The target is a bacterial glycosyltransferase 2-like domain-containing protein, possibly one domain of it: MLNAAAVIPTYNERENIGQLLERIYACVPDLHVWIVDDNSPDGTGNYAEQLRSQYPGRLFVIHRERKTGFGQACIEGFSRTLAAGYDYILQMDADLSHDPQCIPGFLKEVRSCDLVIGSRYVGGIRIMGWALWRLILSSAGTWYVRRVTGMRLTDTTTGYLCWRALALKVIGIDRLFSNGYLFLVELKYKAFRQGLRIREIPIVFYERRFGRSKLDWNIVLEALVGVFRLRLTR

The starting design was a minibinder of 86 residues: SEEEEEQDERDTKEVYREHKEILKGPKKELDAMWDEVEEMKENGEDASKAEAEYNAAAHDRMFSAFGQMADVVDEVLARQAARAAQ

Here is the predicted structure of the unmutated complex.
């Protein structure tokens, strides 16, 4: 019997959550899943609550009182699952970008390390549906993160992760404060700074929104500033 | 310590001020190039060359900004190390 939980933050994922759970439980029937709903106005949290009867004892729903952002929802999920005593904590997105068929690979690999990262790039690029500039941005951004932080990871911004529970305790989740993609870089950087054993496994990433042809420079600006600030603090 | 956090905040603000052109400069240029692409498409014109030029500029500006900021980080870290050694 697997002592693992998945933490899945949600905001306006009403259309996706049912299918996501079906696919997860088809791959890993005994996985415990903790939905952390960030006060979705579309009823995502209430619908997830209704779905609990289909997955007795395996599905849990945390209802946040207000929208706080991806990072804070993740932190609550980590805190609640750590308090519940799981040995392994998987993290994944709710929007069907992450293929649940990868979950068994995460759970296998995490037994011999502290953090498993699902990389869109290790062993070759495996991204469906990105415009060329998004691939360029991701490549340049990853180069920048590696150059600035010293991390030797191929995918510094992926949200498909699996942690040994003790590793989350060691990095100090109560002091994580970034949101968005910077939060994901912060997590990995703190694991790196602590000398934790980190492994990457390949995943296929499915873009759920069509990429715009126009580059949003604010995305580049967030990466430039956020990684800079992360490196300089401490 | 509060002193270290205060210094880190000052270092961050200094970098933003000193390197504003790296952080914000390309947006106006890129937006103008994109507006031209969209105008051509709205007029039924072939925008393929203008779009290629836009993509090339976006690529060049992204790599330039990341490269320049990486060098700025090295400089700031060297200054921090020098202060700690005093």
């Amino acid at each position: 019997m697997l002592n693992a939980a998945a933490v899945i933050p949600t905001y306006n994922e009403r259309e996706n959550i049912g299918q996501l759970l079906e696919r997860i439980y088809a791959c890993v029937p005994d996985l415990h899943v903790w939905i952390v709903d960030d006060n979705s106005p579309d009823g995502t949290g209430n619908y997830a609550e209704q779905l609990r009867s289909q997955y007795p004892g395996r599905l849990f729903v945390i209802h946040r009182e207000r929208k706080t952002g991806f990072g804070q929802a993740c932190i609550e999920g980590f805190s609640r699952t750590l308090a519940a005593g799981y040995d392994y904590i998987l993290q994944m997105d709710a929007d069907l970008s992450h293929d649940p068929q990868c979950i068994p690979g995460f759970l296998k690999e995490v037994r011999s390390c502290d953090l498993v990262i699902g990389s869109r790039y290790v062993g070759g690029i495996r991204i469906m549906g990105w415009a060329l500039w998004r691939l360029i941005l991701s490549s340049a951004g990853t180069w920048y993160v590696r150059r600035v932080t010293g991390m030797r990871l191929t995918d510094t911004t992926t949200g498909y992760l699996c942690w040994r529970a003790l590793a989350l305790k060691v990095i100090g989740i109560d002091r994580l404060f970034s949101n968005g993609y910077l939060f994901l870089v912060e997590l990995k950087y703190k694991a790196f700074r602590q000398g934790l054993r980190i492994r990457e496994i390949p995943i296929v990433f499915y873009e759920r929104r069509f990429g715009r042809s126009k580059l949003d420079w604010n995305i580049v600006l967030e990466a430039l500033v956020g990684v800079f600030r992360l490196r300089l603090t401490r | 310590s509060e002193e270290e956090e205060e210094q880190d905040e000052r270092d961050t603000k200094e970098v933003y001020r000193e390197h504003k052109e790296i952080l914000k400069g390309p947006k106006k240029e890129l937006d103008a190039m994109w507006d031209e692409v969209e105008e051509m498409k709205e007029n039924g014109e072939d925008a393929s060359k203008a779009e290629a030029e836009y993509n090339a500029a976006a690529h060049d500006r992204m790599f330039s900004a990341f490269g320049q900021m990486a060098d700025v980080v090295d400089e700031v870290l060297a200054r921090q190390a020098a202060r700690a050694a005093q």

The site was a largely helical, nonpolar surface of the target. One stretch supplied Ile136, Leu137, Ala140 and Tyr144, and another supplied Trp217, Val220, Leu224 and Phe228, with the basic Arg147 and Lys214 also taking part. The binder's first helix set Leu23, Pro26, Lys27 and Leu30 against target Trp217. Its second helix laid Met62, Phe63, Phe66 and Met69 along the nonpolar surface and paired Asp71 and Asp74 with target Arg147.

None of these binders was made or assayed, so every structure and outcome described here is a computed prediction. Each variant was built from the best design up to that point, called the reference, and compared with it.

The first variant, P26K/M62E, ranked far lower than the starting design. Binder Pro26 had rested on target Trp217, while Met62 had nestled among the target's Ile136, Leu137, Leu215 and Val220. With both swaps, the binder could not be placed reliably on the target. Burying a glutamate among nonpolar side chains strips away its water without offering a counter-charge, which makes M62E a plausible cause, although the pair did not separate it from P26K.

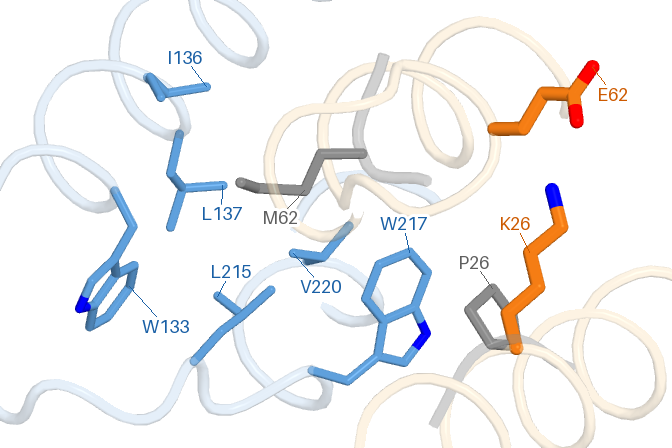
P26K/M62E, laid onto the earlier design's pose, with old side chains in gray, new ones in orange and target residues, including Ile136, Leu137, Trp217 and Val220, in blue. Here and below, any dashes link polar atoms that lie close in one sampled model; the text follows the consensus of the predictions, so the two can differ.

With P26E alone, predicted affinity fell. The glutamate only grazed target Trp217, where the proline ring had packed. Elsewhere, binder Tyr16 and Ala58 gained contacts, while Leu23 lost target Val225 and Trp34 lost target Ser213. A carboxylate was probably a poorer neighbor for the broad indole ring than proline's hydrocarbon had been. The starting design remained the reference.

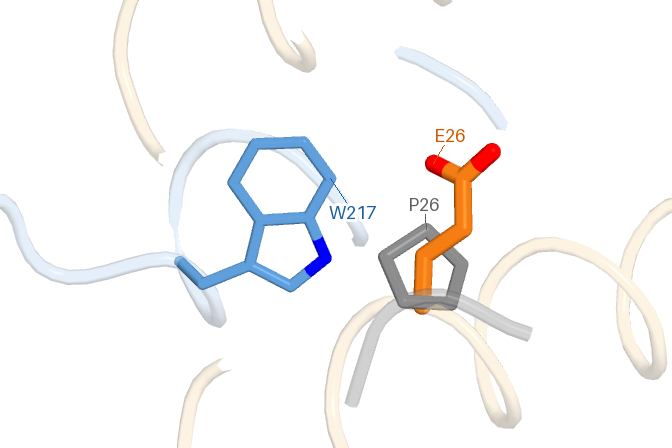
P26E beside target Trp217, with the old binder laid onto the new pose.

D31E was expected to enhance affinity. Asp31, on the binder's first helix, had formed a salt bridge with target Lys214, yet the longer glutamate hardly met that lysine. Meanwhile binder Lys27 gained a hydrogen bond to target Asn218, and Ala58 and Met62 reached target Leu215 and Ala140, respectively, though Phe66 lost target Leu137. The benefit may have come from this resettling of the wider interface. This variant became the reference.

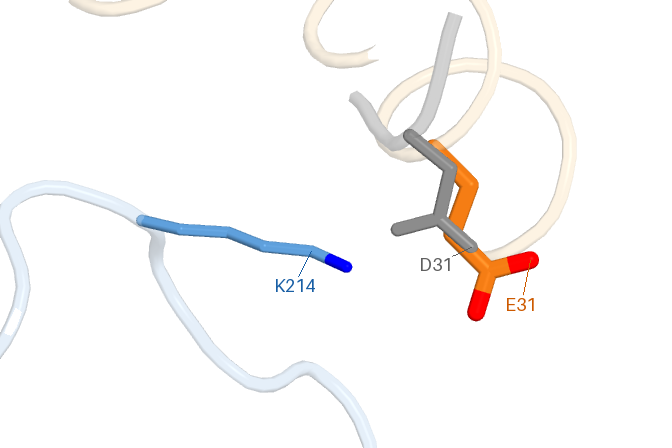
D31E shown with target Lys214.

The double swap E4Q/Y16F ranked lower and was dropped. Near the binder's amino terminus, Glu4 had brushed target Arg234, whereas glutamine kept no lasting contact. Further along the first helix, Tyr16 had touched target Val225, and phenylalanine reached Phe228 and Arg229 as well. However, binder Ala58, Met62 and Phe63 lost packing against target Leu215, Ala140 and Ile136, respectively. This comparison alone could not say which swap was responsible.

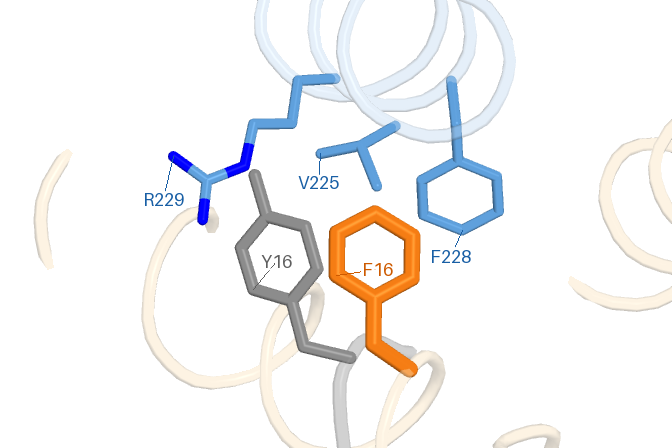
The Y16F swap of E4Q/Y16F, with target Val225, Phe228 and Arg229.

A58R left predicted affinity about where it was. In the reference, Ala58 on the binder's second helix lay against target Trp133 and Leu215, and arginine retained only Trp133. Binder His19 gained a hydrogen bond to target Tyr144, among other additions, but Leu23 lost its backbone hydrogen bond to target Trp217 and its contact with Leu224. A long side chain could apparently be accommodated here, with gains and losses roughly cancelling. The swap was not kept.

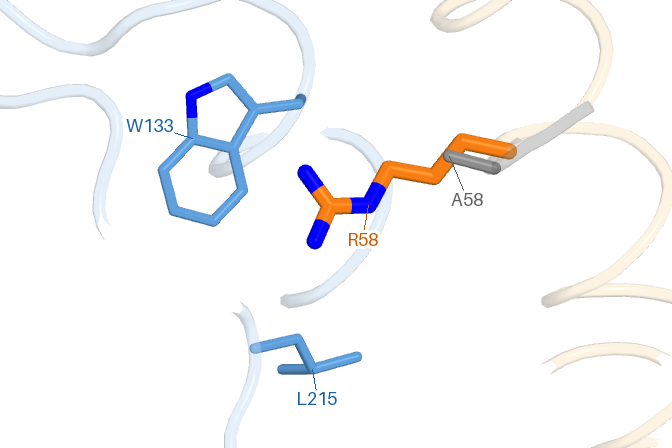
A58R near target Trp133 and Leu215, with the old binder laid onto the new pose.

D8W was expected to reduce affinity. Asp8, early in the binder's first helix, had contacted target Thr233 and formed a salt bridge with Arg234, the last residue of the target chain. Tryptophan leaned on target Leu232 instead, and binder Thr12, Ala58 and Met62 each lost some packing. The added nonpolar surface seemingly did not repay the loss of a charge pair at the edge of the site, and Asp8 stayed.

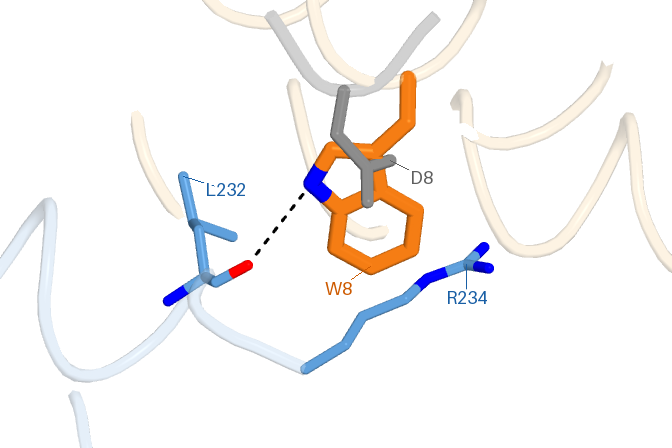
D8W with target Leu232 and Arg234, the old binder being laid onto the new pose.

Y16F on its own ranked level with the reference and was not adopted. Phenylalanine again extended the tyrosine's contact with target Val225 to Phe228 and Arg229, this time without losses elsewhere. The hydroxyl group therefore looked dispensable, and the extra contacts brought no evident reward. By isolating one half of E4Q/Y16F, this variant also pointed to E4Q as the likelier source of that earlier decline.

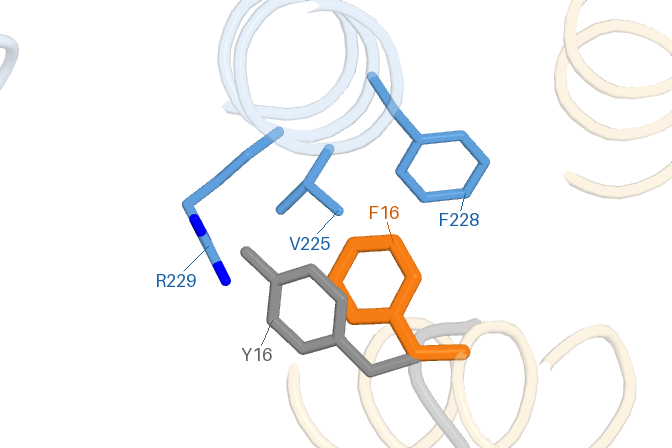
Y16F alone, with target Val225, Phe228 and Arg229.

Predicted affinity was essentially unchanged by R17K. Neither arginine nor lysine at this position on the binder's first helix held a lasting contact with the target. Exchanging one positive side chain for another away from the interface would be expected to matter little, and the reference stood.

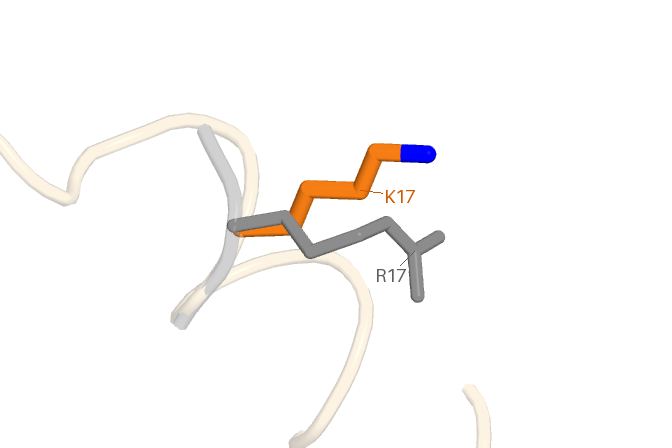
R17K on the binder, with no target residue near enough to be drawn.

E4A ranked lower than the reference. Alanine gave up the glancing contact between binder Glu4 and target Arg234, and the same second-helix contacts disappeared as with E4Q/Y16F. Both replacements removed a negative charge, so attraction to the target's arginine-rich end may have helped to seat the binder. Such attraction can act without close packing, though the faint direct contact left this explanation uncertain. Glu4 was retained.

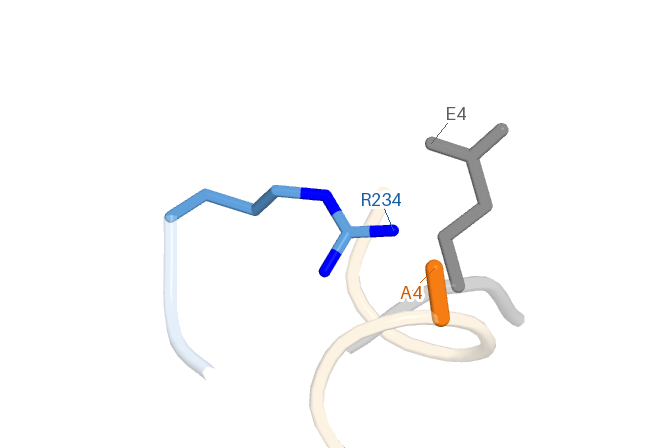
E4A shown with target Arg234.

With M69R, predicted affinity fell sharply. Met69, on the binder's second helix, had fitted among target Tyr144, Leu224 and Phe228, and the arginine variant yielded no trustworthy bound arrangement. Both side chains are long and flexible, but arginine ends in a charged group that needs water or hydrogen-bond partners. This mostly nonpolar pocket probably offered too little of either, and the variant was discarded.

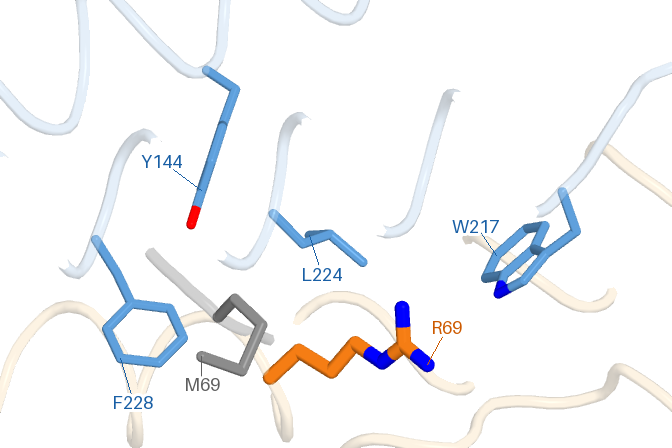
M69R, laid onto the earlier design's pose, among target Tyr144, Trp217, Leu224 and Phe228.

P26I ranked higher. Isoleucine packed against target Trp217 as proline had, but the binder shifted on the target. Its Tyr16 reached target Leu221, and His19 both packed against and hydrogen-bonded to target Tyr144. Binder Leu23 gave up its backbone hydrogen bond to target Trp217 and its contacts with Leu224 and Val225. Unlike the charged residues tried here, isoleucine preserved a nonpolar partner for the indole, and replacing proline may also have let the first helix adopt a more regular shape. The new reference carried P26I/D31E.

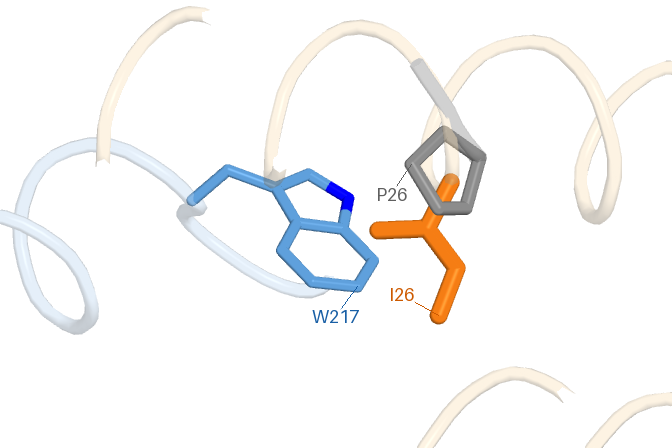
P26I beside target Trp217, with the old binder laid onto the new pose.

K27R/E31R made no appreciable difference to predicted affinity. Arginine at binder position 27 lay against target Trp217 just as lysine had, presumably because both have a hydrocarbon stem. Binder Glu31 by now only skimmed that tryptophan, and Arg31 found no steady partner. Even a charge reversal was tolerated in this pair, suggesting that position 31 contributed little in the shifted pose. Neither swap was carried forward.

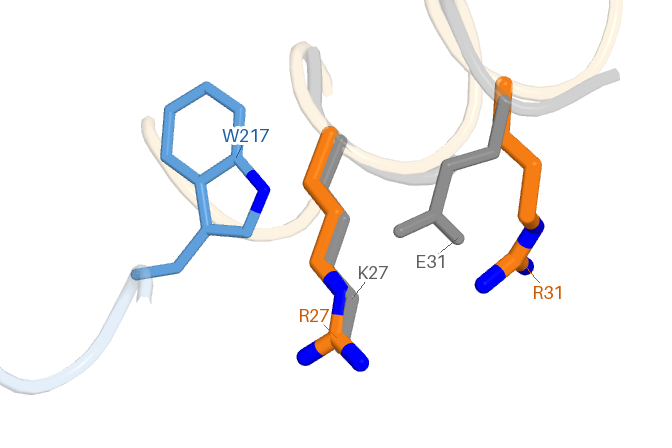
K27R/E31R shown with target Trp217.

Predicted affinity rose with A58F/H59K. In the reference, binder Ala58 and His59 each made only marginal contact with target Ile136. Phe58 spread across the target's Trp133, Ile136, Leu137 and Leu215, and Lys59 settled against Ile136. Binder Leu30 and Glu31 also engaged target Trp217, the latter through a hydrogen bond, while the losses included a salt bridge from binder Glu9 to target Arg229. An aromatic ring filling a nonpolar hollow was a plausible explanation, consistent with charged arginine having brought no gain at position 58, but neither swap was tested alone. Both entered the reference.

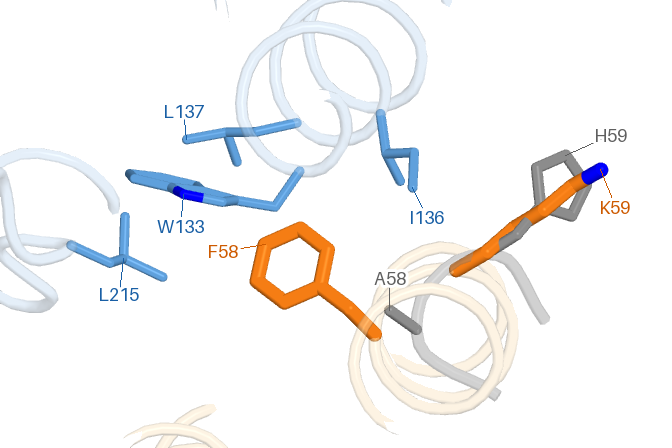
A58F/H59K with target Trp133, Ile136, Leu137 and Leu215.

G67A ranked about the same as this reference. Like glycine, alanine on the binder's second helix stayed at the fringe of target Trp143 and Arg147. Binder Asp8 gained a salt bridge with target Arg234, and Glu31 met target Lys214. Alanine generally favors a helix more than glycine does, but neither that tendency nor the added contacts produced a clear advantage, so Gly67 remained.

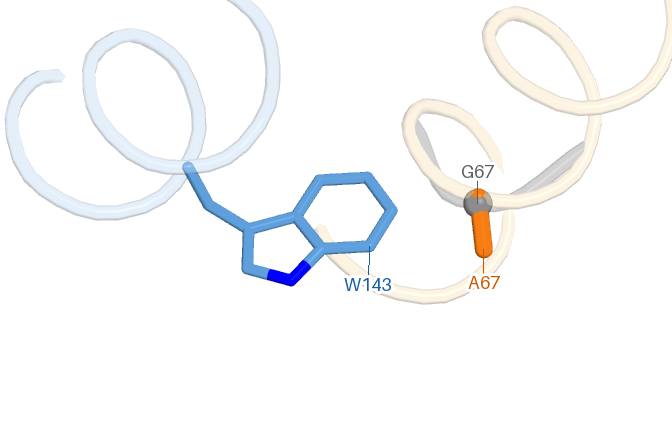
G67A beside target Trp143.

H19F was expected to leave affinity much as it was. His19, on the binder's first helix, had hydrogen-bonded to target Tyr144 and rested against it. Phenylalanine kept the packing and added target Leu224 and Val225, but could not form the hydrogen bond. Binder Thr12 and Leu77 also lost target Phe228, and Ala70 lost target Tyr144. The exchange appeared to be an even one, and His19 was kept.

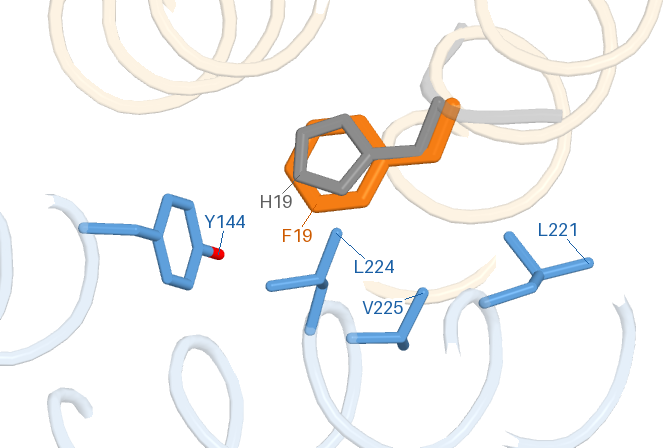
H19F among target Tyr144, Leu221, Leu224 and Val225.

The best design overall carried P26I/D31E/A58F/H59K. It ranked far higher than the starting design, and its interface was predicted with confidence.

Its sequence was: SEEEEEQDERDTKEVYREHKEILKGIKKELEAMWDEVEEMKENGEDASKAEAEYNAAFKDRMFSAFGQMADVVDEVLARQAARAAQ

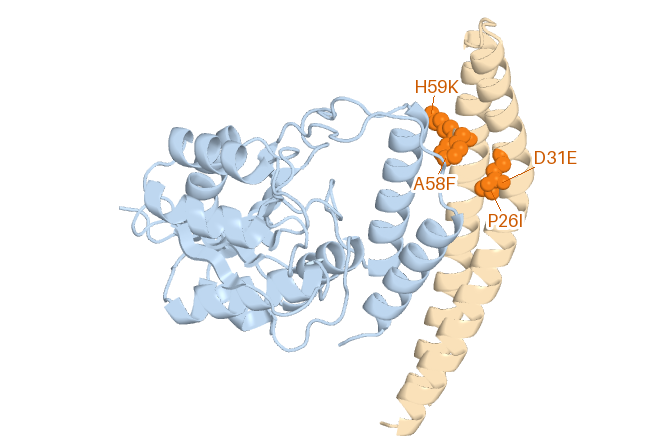
The whole final complex, with the target in pale blue, the binder in pale orange and the side chains that differ from the start as orange spheres.

Against this target, the predictions favored a continuous nonpolar face on the binder's second helix. Phe58, Met62, Phe63, Phe66 and Met69 covered the target surface running from Trp133 and Ile136 to Tyr144 and Leu224, with Phe58 and Lys59 supported only as a pair. On the first helix, they favored hydrocarbon around target Trp217, supplied by Leu23, Ile26, Leu30 and the stem of Lys27. Binder Val15, Val73, Val76 and Leu77 gathered around target Phe228, although those positions were never varied.

At the margins, the predictions favored keeping the acidic Glu4 and Asp8 near the target's basic end, and the untested Asp71 and Asp74 still paired with target Arg147 in the final design. Glutamate was preferred to aspartate at binder position 31, while positions 16 and 19 accepted phenylalanine without benefit, so more contacts did not necessarily mean higher predicted affinity. The changes to avoid were removing those amino-terminal acids, placing a negative charge at position 26 and, above all, putting charge into the nonpolar core, as seen at binder position 69 and probably at 62.